# Tuning an antibody Fv against a prophage protein

The target is a prophage protein from Gammaproteobacteria: MITPKEARQRTRTLVEHYINECECRDLTDIKHVLTALISMATQAIVATNGKETALQVLMNTFSHTAQHEVPYRMETTAEGNLNITVDRKH

The starting Fv, with its heavy chain (HC) and light chain (LC) each numbered sequentially: VH: QVQLVQSGAEVKKPGASVKVSCKASGYTFTSYFINWVRQAPGQGLEWMGDIYPSKGSTQYDKKFQGRVTMTRDTSISTAYMELSRLRSDDTAVYYCARQEILVFLLLFDMVWGQGTTVTVSS VL: DIQMTQSPSFLSASVGDRVTITCRASQGIGNLLAWYQQKPEKAPKRLIYAASKLESGVPSRFSGSGSGTEFTLTISSLQPEDFATYYCQQNYKGQITFGQGTKLEIK

Co-folded model of the target and the binder:
């Protein structure tokens, strides 16, 4: 398997090529095509590793985007409710 | 390396048309907008329009709508700009420029051709 | 349609001076503003992108600031090679618009 650093670089290149191949004119167009990319990648994770794994990946991405140093943990209860916890010093 | 090479200087009379070519190399021609920008002597830069070579879809500035046609030939990686019913105030240097979105830099990157001088005189 | 207005249109300055050029957009464009330098008979050269980020190889005496509708290019200590025409350029909502230019000349 390639290193995490190599994976990030390949993904950066892929995302830039994808955007340019979609005839994007402005930031709204870029948002729309990136939203489709996020949706498709999430569906692939669901198919390979299950829904809970995909939700955990999305929650970690949320935490990174919000610039929190402590990852958020999201759990779906048996009743279908969403619990959010902050996990410090991990 | 990315390069845009434009056709040579043109001298035209009022009422004529001019067609400037822009040959691209060093990248996937069909995936990036080509913009056309002109500059009259002593004046600023004026955007004329763009073309997306894969589909051939275009957008023109209102000032040139009805007089400008932008086309491409993907088999030779070449974009064209044709301006009809020329007037003396169409005398300018005409540039093509490739636009690339570098999203992680918030940059709409431009690589410019060398320019083509078009002179319209009686 | 987004209109870009530069001021001043003409600026006379001496080597070593600090100069400031302003660009105003007719509506908000976020950070999607670039500054170009153009010397006679040459294609424009980008100096700054995303309002404040220096292009690789551009001297640190150039700086940009602003967001939304007001943007500023500053040259902290003018050098002989900096005498040129400067343009702001936006690429918001799929249209490219340039300011009218600021010609910077030797006093």

All structures and binding outcomes here are predicted rather than measured.

## 1. HC Y52N and F104D

HC Tyr52 hydrogen-bonds to the backbone of target Asn20 and Glu21 and touches Glu23, while HC Phe104 rests on target Arg12, Val15 and Glu16. Should we expect these substitutions to change binding?

Result: Yes, predicted binding is far worse, with no reliable pose. Small polar groups probably cannot replace the packing of these rings.

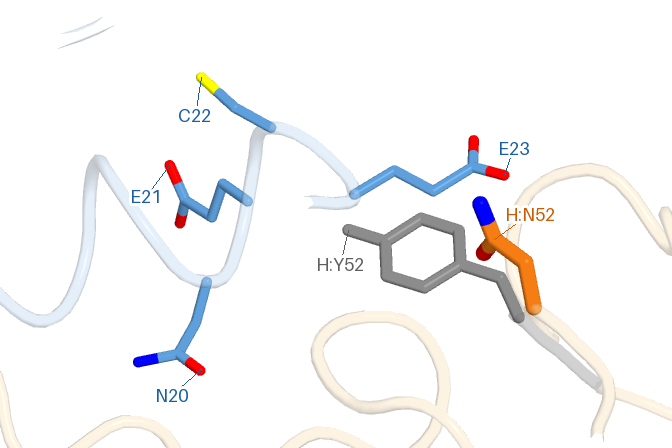
HC Y52N overlaid on the parent pose by target Asn20 to Glu23, with the old side chain gray, the new orange and the target blue. Each close-up shows one of several predicted models, with close polar atoms joined by dashes; a bond that most other predictions lack is treated as absent in the text.

## 2. HC Y52I, F104W and L105Y, with LC G94P

The same rings change, along with HC Leu105, which has no steady contact, and LC Gly94, which grazes target Arg25 and Asp26. Does this mutant bind less well than the parent sequence?

Result: Yes, far less well in the prediction. Its placement is uncertain, so contacts cannot show which substitution matters.

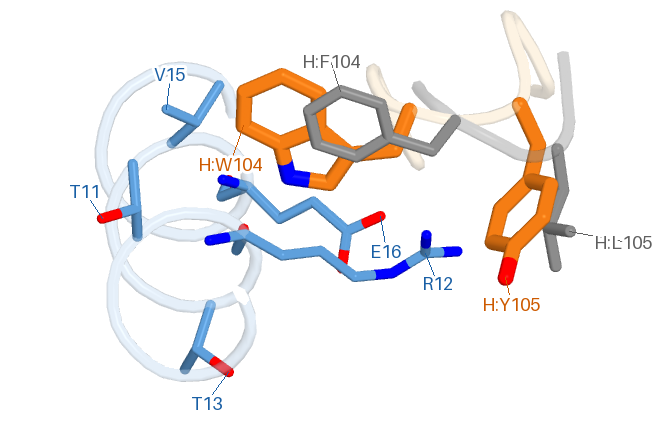
HC F104W and L105Y overlaid on the parent pose by target Arg12, Val15 and Glu16.

## 3. HC Y32H and K55N

HC Tyr32 in CDR-H1 lies against target Asn20, and HC Lys55 in CDR-H2 forms a salt bridge with target Glu23. Should this mutant be considered a downgrade?

Result: Yes, a large predicted downgrade, without a convincing pose. The smaller ring, the lost charge or both may be responsible.

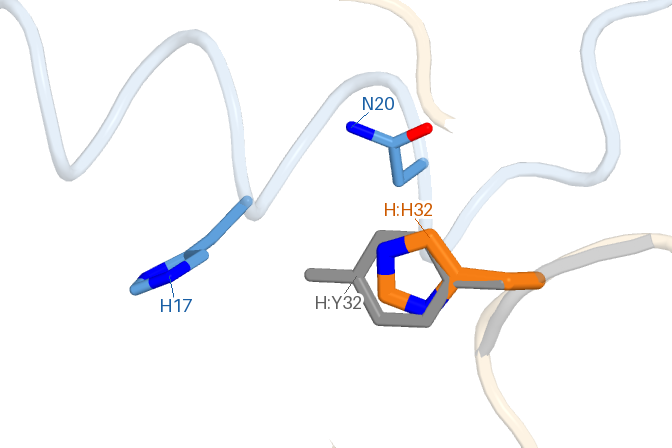
HC Y32H overlaid on the parent pose by target His17 and Asn20.

## 4. HC F33L, Y52V, F104G and L105V

HC Phe33 sits against target Glu23 and Arg25. Its ring goes, as do those of HC Tyr52 and Phe104, and HC Leu105 shrinks. Good idea or bad idea for binding?

Result: A bad idea by the prediction, as binding drops steeply and no clear pose emerges. Losing these rings together probably removes too much contact surface.

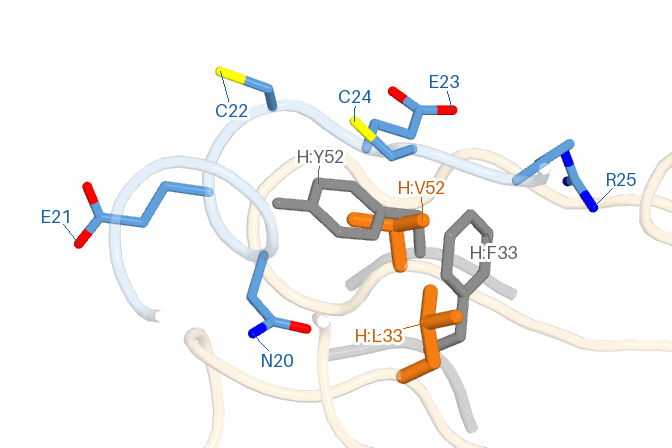
HC Y52V and F33L overlaid on the parent pose by target Asn20 to Arg25.

## 5. HC F33Y and Y52N

HC Phe33 and Tyr52 both touch target Glu23. The first gains a hydroxyl and the second becomes a short amide. How does this mutant fare against the parent sequence?

Result: It is predicted to fare much worse and cannot be placed reliably. It shares HC Y52N with mutant 1, which casts suspicion on that substitution without isolating it.

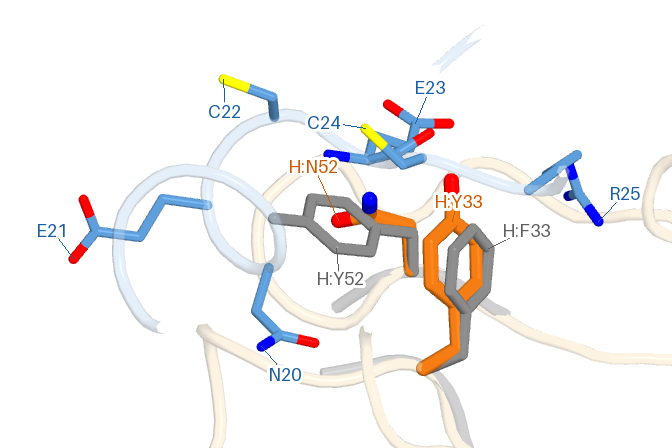
HC F33Y and Y52N overlaid on the parent pose by target Asn20 to Arg25.

## 6. HC D50E, S57N and I101L, with LC K93H

HC Asp50 pairs with target Arg25, and HC Ser57 hydrogen-bonds to target Glu23. HC Ile101 nestles against target Ile19, Cys24 and Ile30, while LC Lys93 skims target Arg25 and Asp26. Does the mutant gain or lose affinity?

Result: It loses a great deal of predicted affinity, and its pose is unresolved. Even conservative substitutions alter length and branching, which these contacts may depend on.

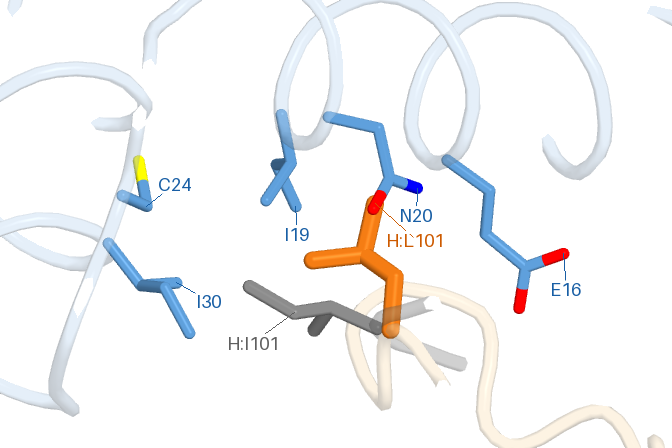
HC I101L overlaid on the parent pose by target Ile19, Cys24 and Ile30.

## 7. HC F33Y and F104S

HC Phe33 meets the target loop at Glu23 and Arg25, while HC Phe104 covers the target helix around Val15. Will these substitutions leave binding intact or change it?

Result: They change predicted binding greatly for the worse, leaving no dependable pose. Serine may be too small to cover the helix, though HC F33Y could also contribute.

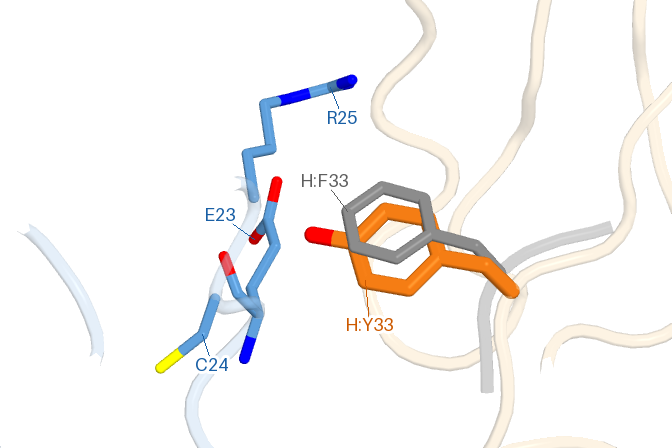
HC F33Y overlaid on the parent pose by target Glu23, Cys24 and Arg25.

## 8. HC K55T and V103F

HC Lys55 gives up the charge that pairs with target Glu23, and HC Val103, touching target Ile19 from CDR-H3, becomes bulkier. Does this mutant bind less well?

Result: Yes, modelled binding is far weaker, with no trustworthy placement. Crowding by phenylalanine and the lost charge are both plausible causes.

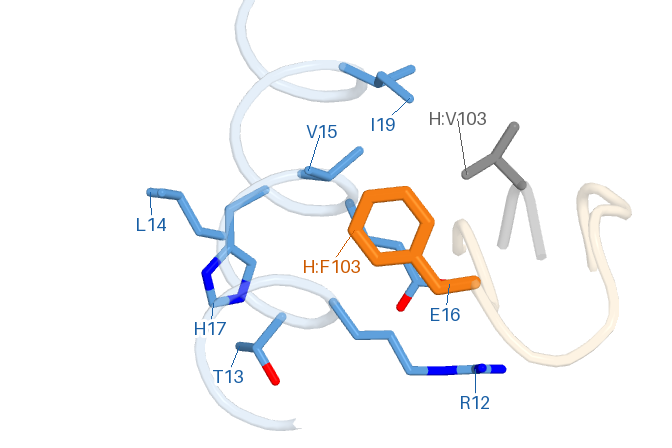
HC V103F overlaid on the parent pose by target Val15, Glu16 and Ile19.

## 9. HC Q59N and LC G94Y

HC Gln59 leans on target Arg25, and LC Gly94 in CDR-L3 brushes target Arg25 and Asp26. Is this mutant a downgrade from the parent sequence?

Result: Yes, a severe computed downgrade, with the pose in doubt. Asparagine may fall short of target Arg25, or tyrosine may not fit where glycine does.

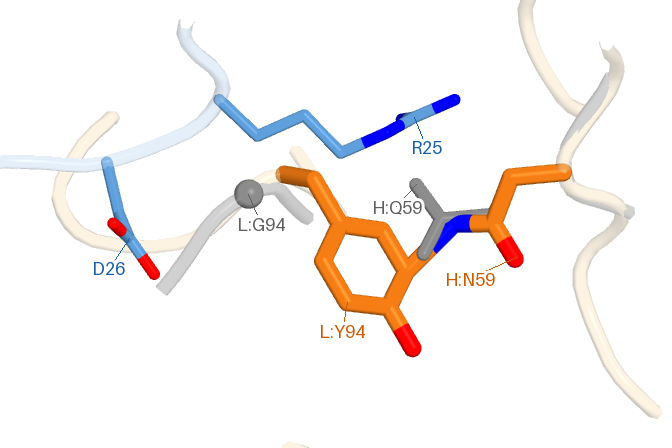
LC G94Y and HC Q59N overlaid on the parent pose by target Arg25 and Asp26.

## 10. HC Y52H and S57T

HC Tyr52 bonds to the backbone of target Asn20 and Glu21, and HC Ser57 bonds to target Glu23. Are these substitutions a good or bad idea?

Result: A good idea, as predicted affinity rises, and this mutant becomes the parent sequence. HC His52 keeps the bond to target Asn20 and the packing against Glu23, and HC Thr57 still bonds to target Glu23. The bond to target Glu21 and the HC Lys55 salt bridge disappear, so contacts alone do not explain the gain.

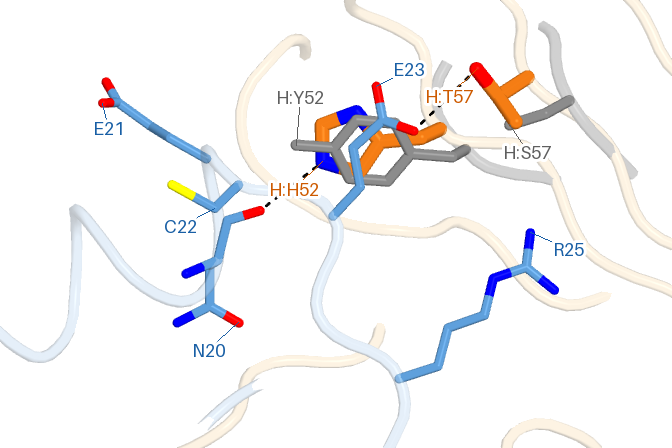
HC Y52H and S57T with target Asn20 to Glu23 and Arg25.

## 11. HC K55R, L102I and L105E, with LC K93D

HC Lys55 now only grazes target Glu23. HC Leu102 rests on target Glu16, HC Leu105 has no steady partner, and LC Lys93 skims target Arg25 and Asp26. How does this mutant fare?

Result: It fares better in the prediction and becomes the parent sequence. HC Arg55 restores the salt bridge to target Glu23, perhaps through its longer reach. HC Ile102 and LC Asp93 make only glancing contact and HC Glu105 none that lasts, but any of them could share the credit.

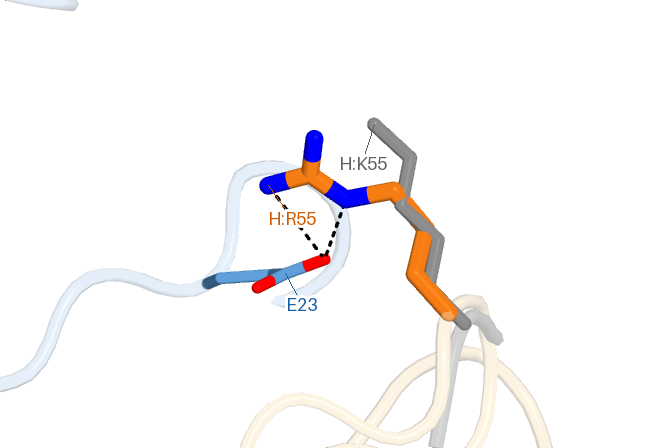
HC K55R with target Glu23.

## 12. HC H52L, Q99D and V103I, with LC G94N

HC His52 bonds to the backbone of target Asn20, a residue HC Gln99 just reaches. HC Val103 now brushes target Val15, Glu16 and Ile30, and LC Gly94 grazes target Arg25 and Asp26. Should we expect binding to change?

Result: Yes, predicted binding is much worse, and no credible pose is found. Every mutant so far without a ring at HC position 52 does poorly, though each carries other substitutions.

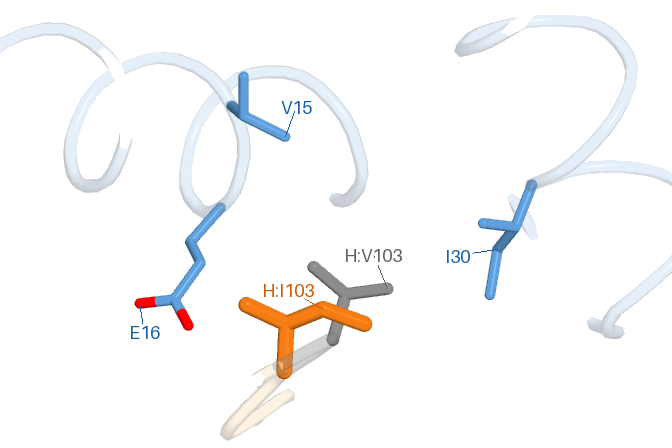
HC V103I overlaid on the parent pose by target Val15, Glu16 and Ile30.

## 13. HC V103P and M110L

In CDR-H3, HC Val103 lightly touches target Val15, Glu16 and Ile30, while HC Met110 has no lasting target contact. Does this mutant bind less well than the parent sequence?

Result: Yes, it is expected to bind far less well, and its placement is unclear. The pair may reshape the loop, since their slight contacts offer no explanation.

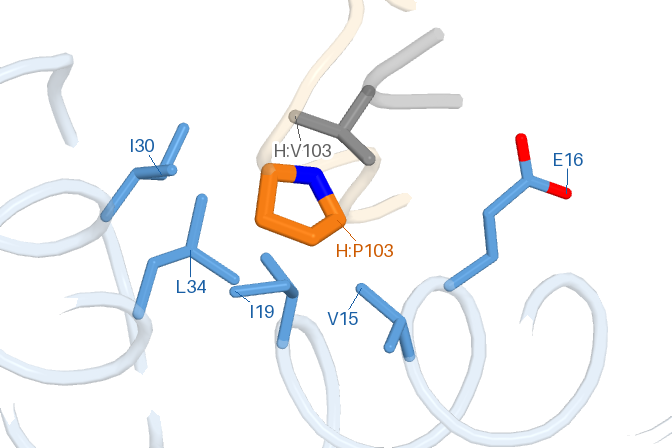
HC V103P overlaid on the parent pose by target Val15, Glu16, Ile19 and Ile30.

## 14. HC L107R and LC L32V

HC Leu107 has no steady target contact, and LC Leu32 in CDR-L1 sits against target Leu27. Should this mutant count as a downgrade?

Result: No, it is essentially a lateral move in predicted binding, and the parent sequence stays. LC Val32 scarcely reaches target Leu27. New contacts may compensate, as HC His52 meets target Glu21 and the HC Val103 backbone bonds to target Glu16.

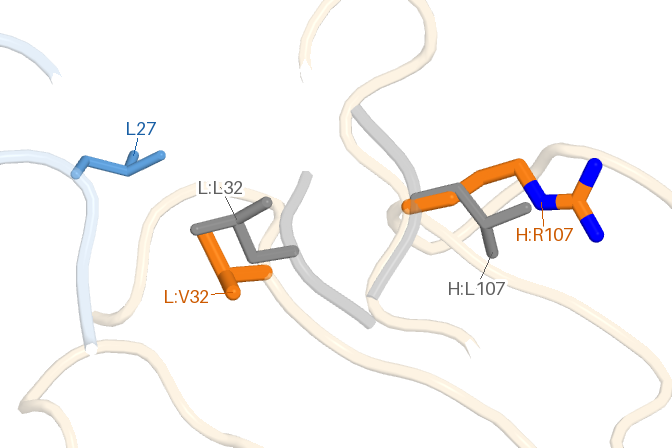
LC L32V and HC L107R with target Leu27.

## 15. HC I101N and LC G94S

HC Ile101 lies against target Ile19, Cys24 and Ile30, while LC Gly94 hardly touches target Arg25 and Asp26. Good idea or bad idea?

Result: A bad idea for predicted binding, which falls sharply with no settled pose. A polar amide probably suits this hydrophobic patch poorly, although losing LC Gly94 may also matter.

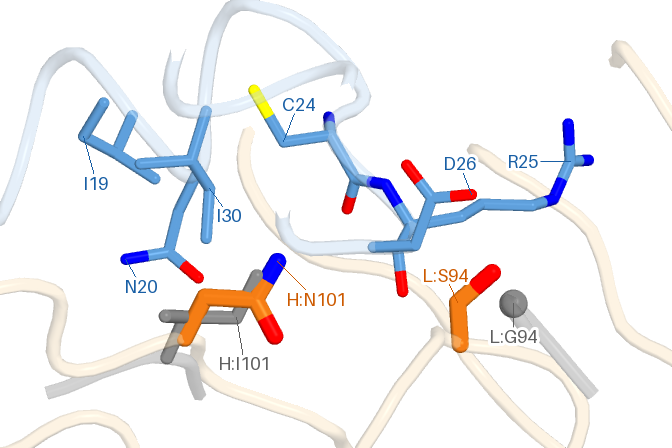
HC I101N and LC G94S overlaid on the parent pose by target Ile19, Cys24, Arg25, Asp26 and Ile30.

## 16. HC H52F, S54G, E100A and V103P

HC His52 and Ser54 hydrogen-bond to target Asn20 and Glu23, respectively. HC Glu100 grazes target Asn20, and HC Val103 brushes target Val15, Glu16 and Ile30. How does this mutant compare?

Result: It fares about equally in the prediction and is not carried forward. Those hydrogen bonds vanish, but HC Phe52 rests on target Glu21 and Glu23, HC Pro103 on target Glu16 and Ile19, and HC Arg55 on target Glu23. Packing may offset the loss. Despite mutant 13, proline is tolerated in this company.

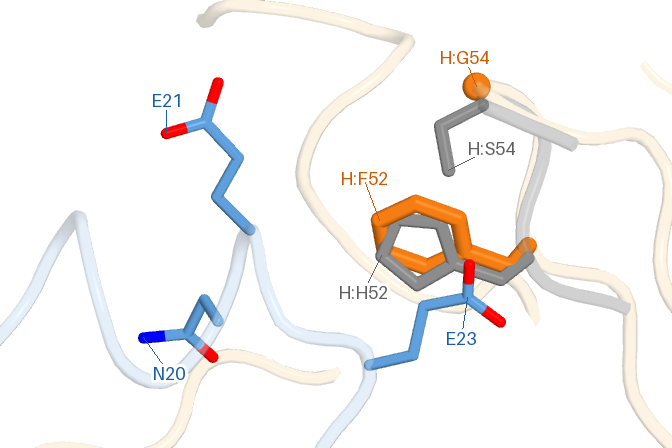
HC H52F and S54G with target Asn20, Glu21 and Glu23.

## 17. HC Y32E and I101L

HC Tyr32 now hydrogen-bonds to target His17 as well as touching Asn20, and HC Ile101 covers target Ile19, Cys24 and Ile30. Does the mutant gain or lose affinity?

Result: It loses predicted affinity. HC Glu32 only skims target Asn20, HC Leu101 misses target Cys24, and HC Ser54 loses its bond to target Glu23. New packing and a backbone bond from HC Val103 to target Glu16 apparently do not make up the difference.

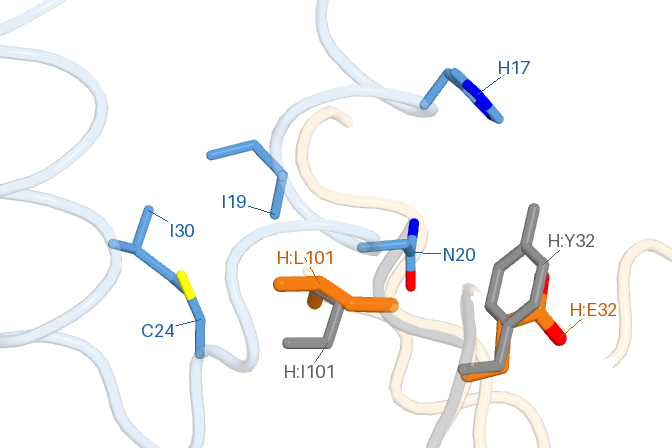
HC I101L and Y32E with target His17, Ile19, Asn20, Cys24 and Ile30.

## What this target wants from a binder

The best design is mutant 11, carrying HC Y52H, K55R, S57T, L102I and L105E with LC K93D: VH: QVQLVQSGAEVKKPGASVKVSCKASGYTFTSYFINWVRQAPGQGLEWMGDIHPSRGTTQYDKKFQGRVTMTRDTSISTAYMELSRLRSDDTAVYYCARQEIIVFELLFDMVWGQGTTVTVSS VL: DIQMTQSPSFLSASVGDRVTITCRASQGIGNLLAWYQQKPEKAPKRLIYAASKLESGVPSRFSGSGSGTEFTLTISSLQPEDFATYYCQQNYDGQITFGQGTKLEIK

It is predicted to bind far better than the starting Fv, with moderate confidence in the modelled interface.

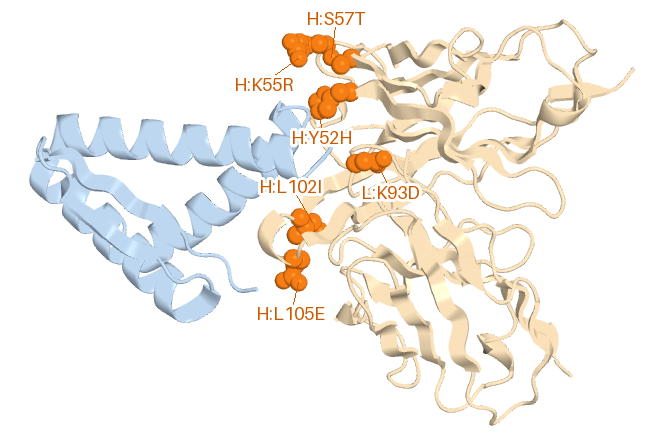
The final complex, with the target pale blue, the binder pale orange and side chains that differ from the start as orange spheres.

Every mutant combines substitutions, so preferences at single positions are inferences. At the target loop, the predictions favor complementary charges: HC Asp50 opposite target Arg25, and HC Arg55 opposite target Glu23. Small hydroxyl side chains at HC 54 and 57 also bond to target Glu23, while HC Phe33 and Gln59 supply packing. HC position 52 appears to need a ring, with histidine in the best design.

Along the target helices, the predictions favor HC Ile101 on the hydrophobic patch of target Ile19 and Ile30, and aromatic HC Phe104 over target Arg12, Val15 and Glu16. HC Tyr32 offers a ring and hydroxyl to target Asn20 and His17. The contact between LC Leu32 and target Leu27 seems more forgiving.

The predictions disfavor combinations that remove the ring at HC 52, replace HC Tyr32, Phe33, Ile101 or Phe104, neutralize HC 55, or add a side chain at LC Gly94.